Nanobody design against a class I cytochrome c from an Acidobacteriota bacterium

Target cytochrome: MGFRVAAAALALAWSAAFRASGPHQALVSASRSVWEGVYTEEQSKRGAGIYARACARCHGDALEGGGEDAPALVGPAFLANWNGVNLGDMLERMKKTMPDGAPNTLKRAEYVDVLAYMLNANRFPAGKVEMEPEPERLKQIVFDAMK

Starting nanobody: QVQLVESGGGLVQAGGSLRLSCAASGRTLSDYVVGWFRQAPGKEREIVGAIRVRIGLPYYADSVRGRVTISRDYAQNTVYLQMNSLKPEDTAVYYCAAVHAMKALNIVRPGEYDYWGQGTQVTVSS

Here is the predicted structure of the unmutated complex.
Amino acid sequence: MGFRVAAAALALAWSAAFRASGPHQALVSASRSVWEGVYTEEQSKRGAGIYARACARCHGDALEGGGEDAPALVGPAFLANWNGVNLGDMLERMKKTMPDGAPNTLKRAEYVDVLAYMLNANRFPAGKVEMEPEPERLKQIVFDAMK
Amino acid sequence: QVQLVESGGGLVQAGGSLRLSCAASGRTLSDYVVGWFRQAPGKEREIVGAIRVRIGLPYYADSVRGRVTISRDYAQNTVYLQMNSLKPEDTAVYYCAAVHAMKALNIVRPGEYDYWGQGTQVTVSS
Repeated sequence: MGFRVAAAALALAWSAAFRASGPHQALVSASRSVWEGVYTEEQSKRGAGIYARACARCHGDALEGGGEDAPALVGPAFLANWNGVNLGDMLERMKKTMPDGAPNTLKRAEYVDVLAYMLNANRFPAGKVEMEPEPERLKQIVFDAMK
Repeated sequence: QVQLVESGGGLVQAGGSLRLSCAASGRTLSDYVVGWFRQAPGKEREIVGAIRVRIGLPYYADSVRGRVTISRDYAQNTVYLQMNSLKPEDTAVYYCAAVHAMKALNIVRPGEYDYWGQGTQVTVSS
């Protein structure tokens, strides 16, 4: 004969612990961070070349910035500005604003390579798989400067 | 659509402390970057510090290195600037400013910010 194992109400300690991600939050696409090796060293090296010819005149050879008009692309102000922004949104803002005076003139893949170079310069780890240029893939990666 | 009001300024002796408040209305600051700026007589407006309110990780200018802290009170929709070890060269009008987090590109530039408070005077006497 069946009897019910009365599920002990001792599950009370577990119910709150599993509400860290509700159904709505489970649909959030940002599931990775810049700390997870999201670009390759080769991609960064390509980005360095593009940076040198298209970006360095304004932002400096060492990403240090160009006075009041061109922000540093490395260091505390850069990290604080972008902390919490997904790479998809970050890339779209780069495309819409850079190079100054001629925005959106690089290929999307070239902007992605420059972004990889900037991540490398800020000491985020490289990985084994290239950063993919697709917006939906990039939106899955958060710029999390705080680890 | 965001209104910002600074308070907490005043006259203080060198070595003293002040806490400035930036209270916002119209929109929650949690969707914004808030910057603190100051302008001394005859000088350009300069960054003191900034923070993405929702996320954290504040930036501080070198000139205030180790002497200021930015904090947030979500319930009061307010951002604070705690200033310690004040010097006469800290005398200025202090402003808070805000820009939507999705728009921010360069948090140290005054021109980046869309909304500004009226300012609060801080005077540090010798």

The site combines helix and loop residues of the target. The nanobody's CDR2 loop lies along the target's Pro76 to Gly84 stretch and reaches Met146. CDR3 meets the target's Glu68, Asp69, Pro71, Trp82, Arg93 and Thr97, and both loops touch its Ala80 and Asn81. Numbering is sequential along each chain and follows no antibody scheme. Every structure and binding outcome described here is computed rather than measured.

Step 1. Asn106→Val, in CDR3, sharply decreases predicted affinity. Asn106 rests against the target's Pro71 and hydrogen-bonds through its backbone to Asn81. With valine, no reliable binding pose emerges. A side chain that branches so close to the backbone may distort the loop.

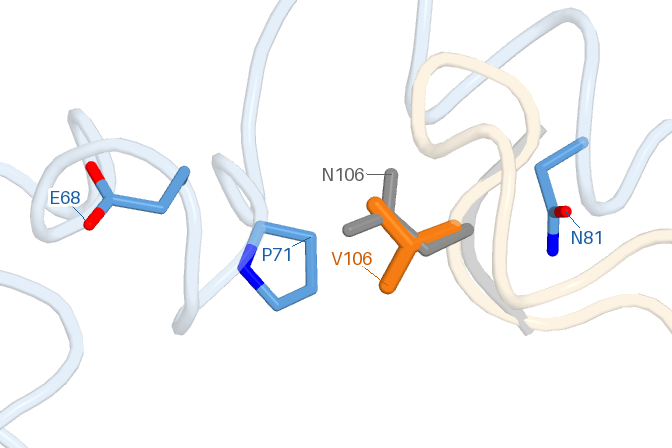
Asn106→Val overlaid on the earlier pose, with the old side chain gray, the new one orange, and target Glu68, Pro71 and Asn81 blue. Each close-up shows one of several predicted models, with close polar atoms joined by dashes; some don't hold up in repeat predictions, and the text doesn't count them.

Step 2. Arg109→Asn, in CDR3, is predicted to be strongly deleterious. The arginine forms a salt bridge with the target's Asp69, lies against Glu68 and hydrogen-bonds to that residue's backbone. The variant cannot be placed with confidence, plausibly because asparagine lacks the charge and reach to engage this acidic loop.

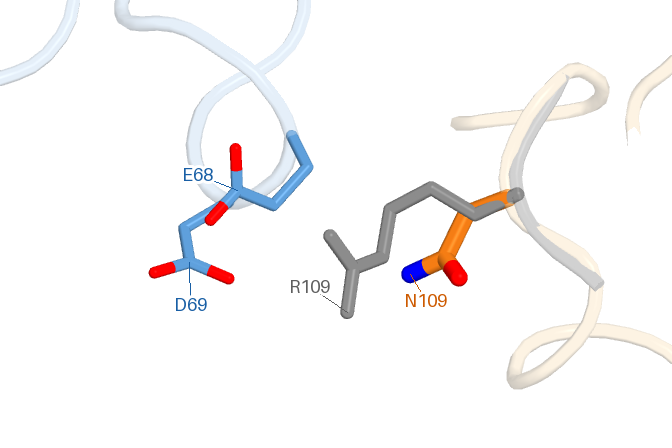
Arg109→Asn overlaid on the earlier pose, beside target Glu68 and Asp69.

Step 3. Leu57→Tyr, in CDR2, outperforms the starting design in silico and becomes the current lead. Tyrosine keeps leucine's contacts with the target's Leu79, Ala80, Asn83 and Met146 and adds Ala145. The larger ring probably covers this mostly nonpolar patch more fully.

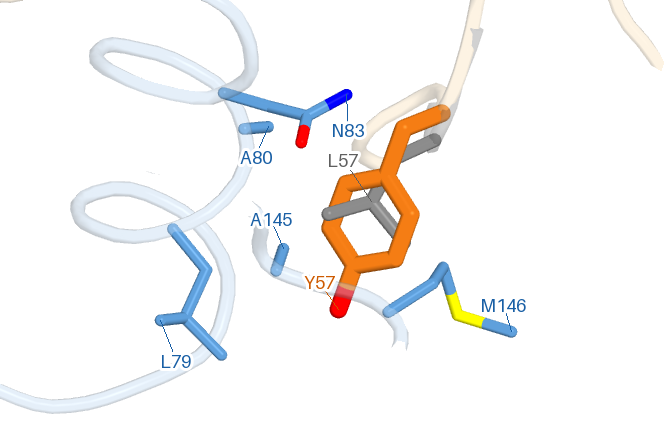
Leu57→Tyr among target Leu79, Ala80, Asn83, Ala145 and Met146.

Step 4. With Arg52→Ala, in CDR2, predicted affinity decreases steeply. Arg52 leans on the target's Asn81 and hydrogen-bonds to its backbone. Alanine's methyl group cannot donate that bond or span the same distance, which may explain why the variant has no dependable pose.

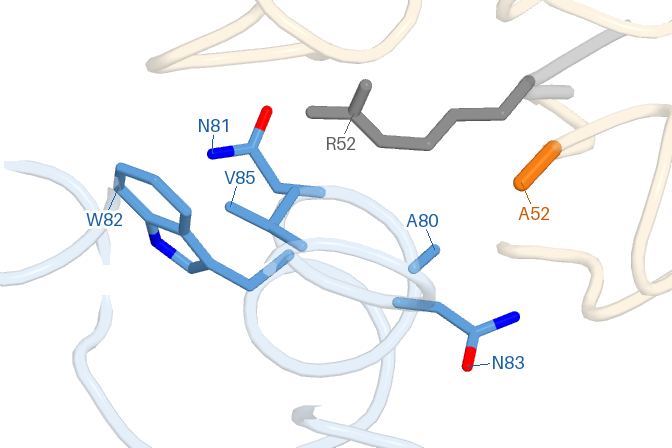
Arg52→Ala near target Ala80, Asn81, Trp82, Asn83 and Val85.

Step 5. Ala101→Glu and Met102→Ser, in CDR3, are together predicted to be beneficial, and both join the current lead. Ala101 only grazes the target's Arg93, whereas Glu101 forms a backbone hydrogen bond to it. Ser102 keeps methionine's backbone bond to Arg93, and the binder's Ala104 regains one seen in the starting design. No salt bridge to Glu101 appears, so the gain may reflect a better-seated loop. Neither edit can be credited alone.

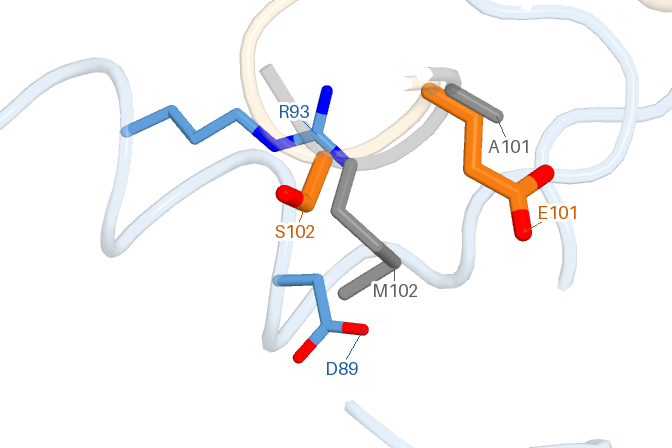
Ala101→Glu and Met102→Ser with target Asp89 and Arg93.

Step 6. The CDR3 pair Ser102→Arg and Leu105→Tyr underperforms the current lead in silico. Like leucine, Tyr105 touches the target's Trp82 and Arg93, but it loses Thr97 while adding a backbone bond to Asn81. Arg102 makes no lasting contact, and binder positions 101, 102 and 104 all lose their backbone bonds to Arg93. Charge repulsion or the bulkier ring could be displacing the loop.

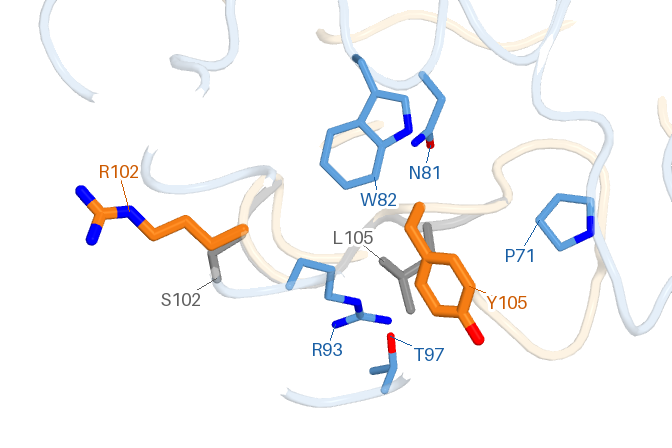
Ser102→Arg and Leu105→Tyr near target Asn81, Trp82, Arg93 and Thr97.

Step 7. Gly56→Leu in CDR2 with Ile107→Leu in CDR3 greatly decreases predicted affinity. Gly56 brushes the target's Asn83, while Leu56 has no consistent partner. Leu107 reproduces isoleucine's packing against the target's Ala80 and Asn81 and its backbone bond to Asn81. These contacts do not explain so large a loss, though CDR2 may need glycine's backbone freedom.

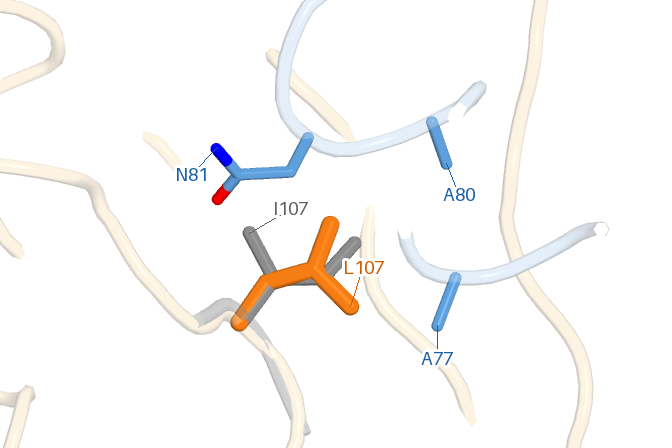
Ile107→Leu beside target Ala77, Ala80 and Asn81.

Step 8. Combining Tyr57→Arg and Tyr59→Asp in CDR2 is predicted to be highly deleterious. In the current lead, Tyr57 covers the target's patch around Leu79 and Met146, and Tyr59 sits against its Pro76 and Ala77. With both rings replaced, no convincing complex is found. Charged groups are costly to strip of water and probably suit these nonpolar surfaces poorly.

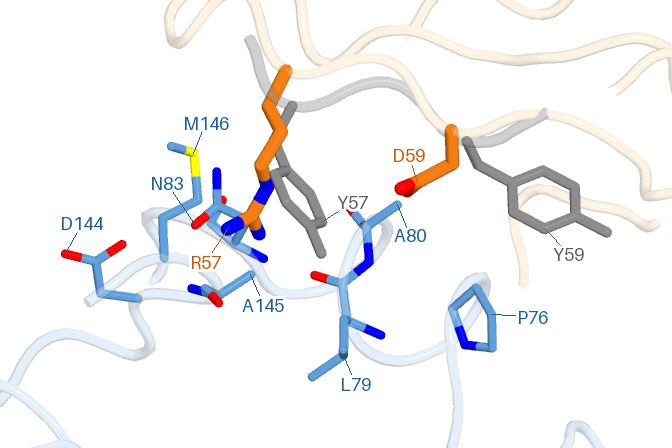
Tyr57→Arg and Tyr59→Asp overlaid on the earlier pose, near target Pro76, Leu79, Ala80 and Met146.

Step 9. Lys103→Tyr and Ala104→His, in CDR3, underperform in silico by a wide margin. Lys103 has only a glancing contact with the target's Arg93, but the backbone of Ala104 bonds to both Asn81 and Arg93. The variant's placement is uncertain. Histidine may not fit where the loop runs so close to the target, although Tyr103 could also be responsible.

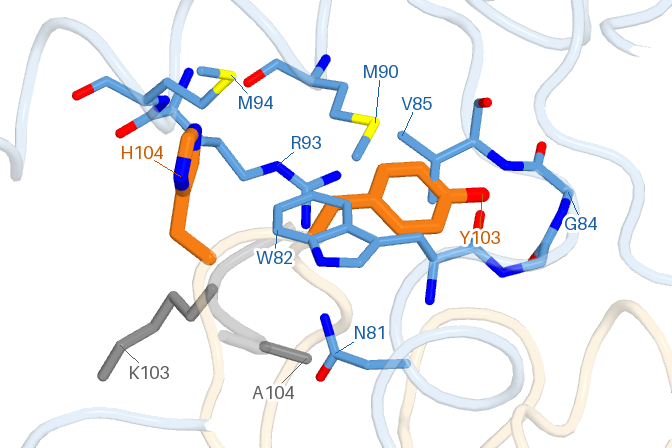
Lys103→Tyr and Ala104→His overlaid on the earlier pose, near target Asn81, Trp82, Val85, Met90 and Arg93.

Step 10. With Tyr57→Asn and Ser102→Leu, predicted affinity decreases sharply. Neither Tyr57's packing nor Ser102's backbone bond to the target's Arg93 has a clear replacement, since the variant lacks a trustworthy pose. Small, polar asparagine seems a poor match for the target's Leu79 and Met146, but its effect cannot be separated from that of Leu102.

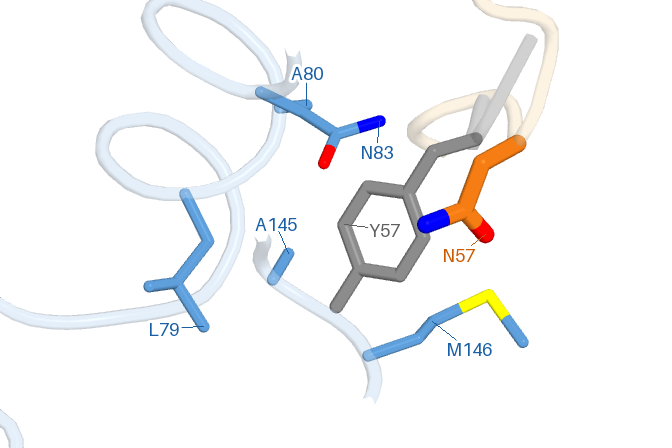
Tyr57→Asn overlaid on the earlier pose, among target Leu79, Ala80, Asn83, Ala145 and Met146.

Step 11. Arg52→Gly paired with Glu101→Arg is predicted to be deleterious. Gly52 gives up the hydrogen bond to the target's Asn81 backbone, though it also removes a positive charge near Arg93. Arg101 retains the backbone bond to Arg93 and reaches the backbone of the target's Gly84, while the binder's Leu105 gains a backbone bond to Asn81. These additions may partly offset the missing Arg52, since the loss is milder than in step 4.

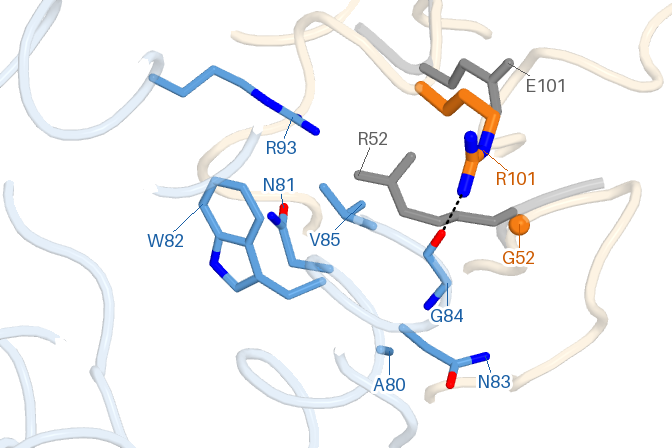
Arg52→Gly and Glu101→Arg with target Asn81, Gly84 and Arg93.

Step 12. Tyr57→Leu and Glu101→Ala, which restore two starting residues, underperform the current lead in silico. Leu57 holds the target's Leu79, Asn83 and Met146 but misses Ala80 and Ala145. Ala101 preserves the backbone bond to the target's Arg93, and the binder's Arg52 gains packing against Asn81. Reduced coverage at position 57 is the likelier cause, in keeping with step 3.

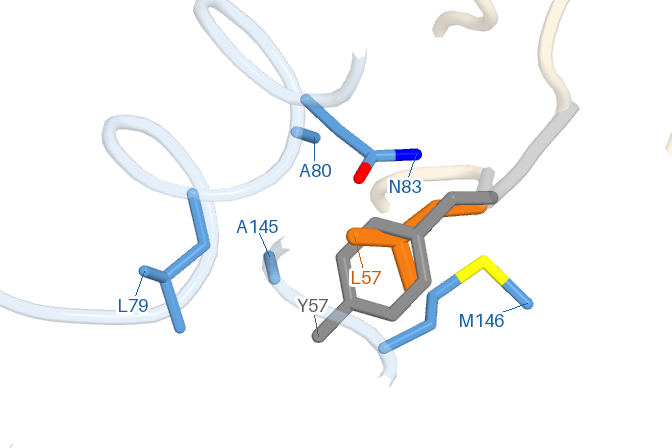
Tyr57→Leu among target Leu79, Ala80, Asn83, Ala145 and Met146.

Step 13. Glu101→Gly is predicted to be neutral, and the current lead keeps glutamate. Glycine makes the same backbone hydrogen bond to the target's Arg93. The acidic side chain therefore appears to contribute little, despite the opposite charge on that arginine.

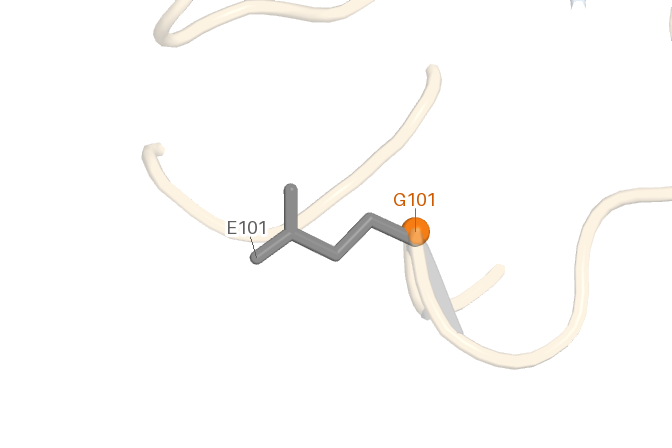
Glu101→Gly, with no target residue near enough to be drawn.

Step 14. Ile55→Ala in CDR2 and Asn106→Tyr in CDR3 together increase predicted affinity, and both enter the current lead. Ala55 loses isoleucine's contact with the target's Gly84 but stays against Asn83, to which binder residues 55 and 56 now make backbone bonds. Tyr106 keeps the target's Pro71 and adds Met98, while losing the backbone bond to Asn81. Elsewhere in the binder, Ala104 also loses its Asn81 bond, Leu105 gains one but no longer rests on Arg93, and Arg52 picks up the target's Val85. A closer approach by CDR2, broader packing by the ring, or both could account for the gain.

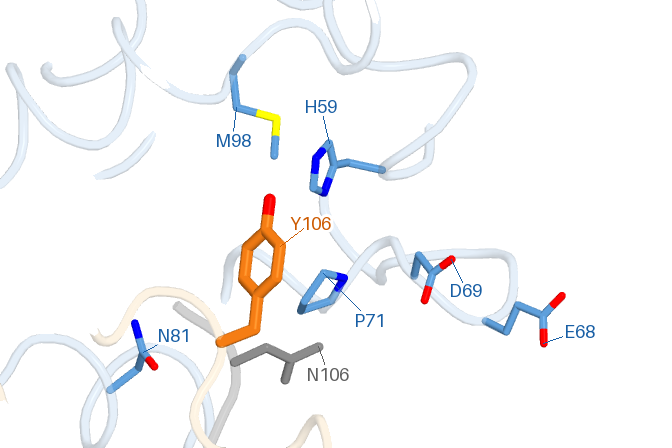
Asn106→Tyr near target His59, Glu68, Asp69, Pro71, Asn81 and Met98.

Step 15. Gly56→Phe with Ser102→Phe is predicted to be strongly deleterious. Phe56 loses glycine's backbone bond to the target's Asn83 and scarcely reaches that residue, while Phe102 retains the backbone bond to Arg93. The binder's Tyr106 leaves the target's Met98, meets Ala70 and bonds to the Gly67 backbone. A backbone bond to Asn81 also shifts from the binder's Leu105 back to Ala104. The added bulk seems to disturb how both loops sit.

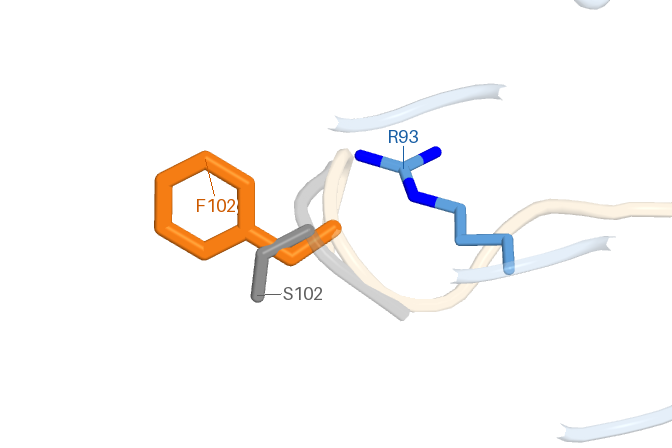
Ser102→Phe beside target Arg93.

Step 16. Tyr57→Val underperforms the current lead heavily in silico. Valine touches only the target's Asn83 and Met146, losing Leu79, Ala80 and Ala145, and the binder's neighbouring Gly56 loses its backbone bond to Asn83. Being nonpolar is apparently insufficient here if the side chain is too short to span the patch.

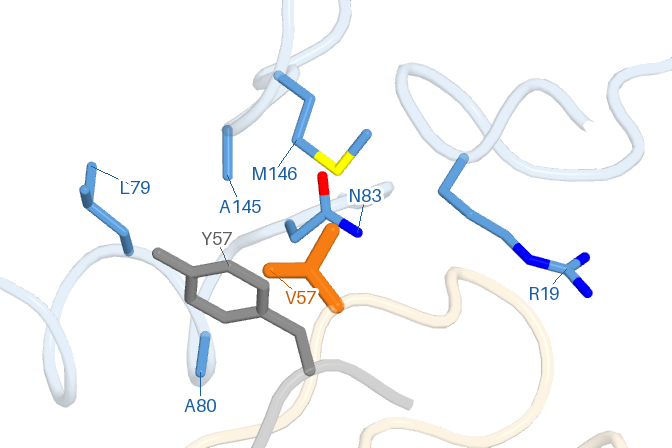
Tyr57→Val among target Leu79, Ala80, Asn83, Ala145 and Met146.

The best design overall comes from step 14 and carries Ile55→Ala, Leu57→Tyr, Ala101→Glu, Met102→Ser and Asn106→Tyr. It far outperforms the starting nanobody in silico, and its interface is predicted with moderate confidence.

Final nanobody: QVQLVESGGGLVQAGGSLRLSCAASGRTLSDYVVGWFRQAPGKEREIVGAIRVRAGYPYYADSVRGRVTISRDYAQNTVYLQMNSLKPEDTAVYYCAAVHESKALYIVRPGEYDYWGQGTQVTVSS

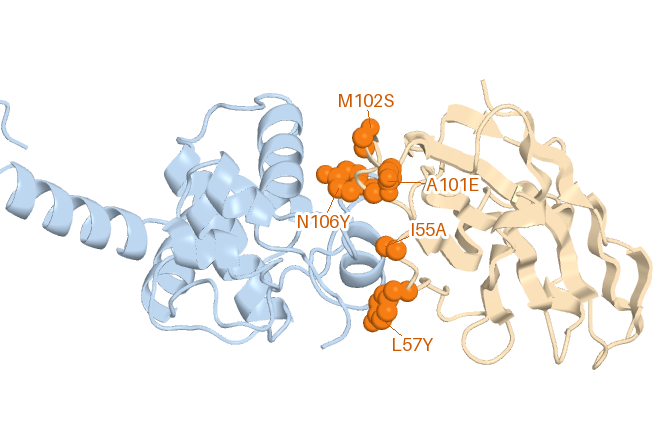
The final complex, with the target pale blue, the nanobody pale orange, and side chains that differ from the start as orange spheres.

In CDR2, the predictions favor a broad aromatic side chain at position 57 over the target's Leu79, Ala80, Ala145 and Met146, with tyrosine ahead of both leucine and valine. They also favor keeping Arg52, which bonds to the target's Asn81 backbone. Tyr59 over the target's Pro76 and Ala77, and small residues at 55 and 56 beside its Asn83, are supported only by paired edits.

In CDR3, the predictions favor a long, positive side chain at 109 facing the target's Asp69, and a backbone that hydrogen-bonds to its Arg93 and Asn81. The side chain at 101 appears dispensable. Paired edits point, less firmly, to small residues at 102 and 104, leucine at 105 against the target's Trp82 and Thr97, tyrosine at 106 against its Pro71 and Met98, and isoleucine at 107 against its Ala80 and Asn81.

The predictions argue against shortening Arg52 or Arg109 and against valine at 57 or 106. More tentatively, they disfavor charged or small polar replacements for the CDR2 tyrosines, and added bulk at binder positions 56, 102 and 104, where the backbone makes the contact.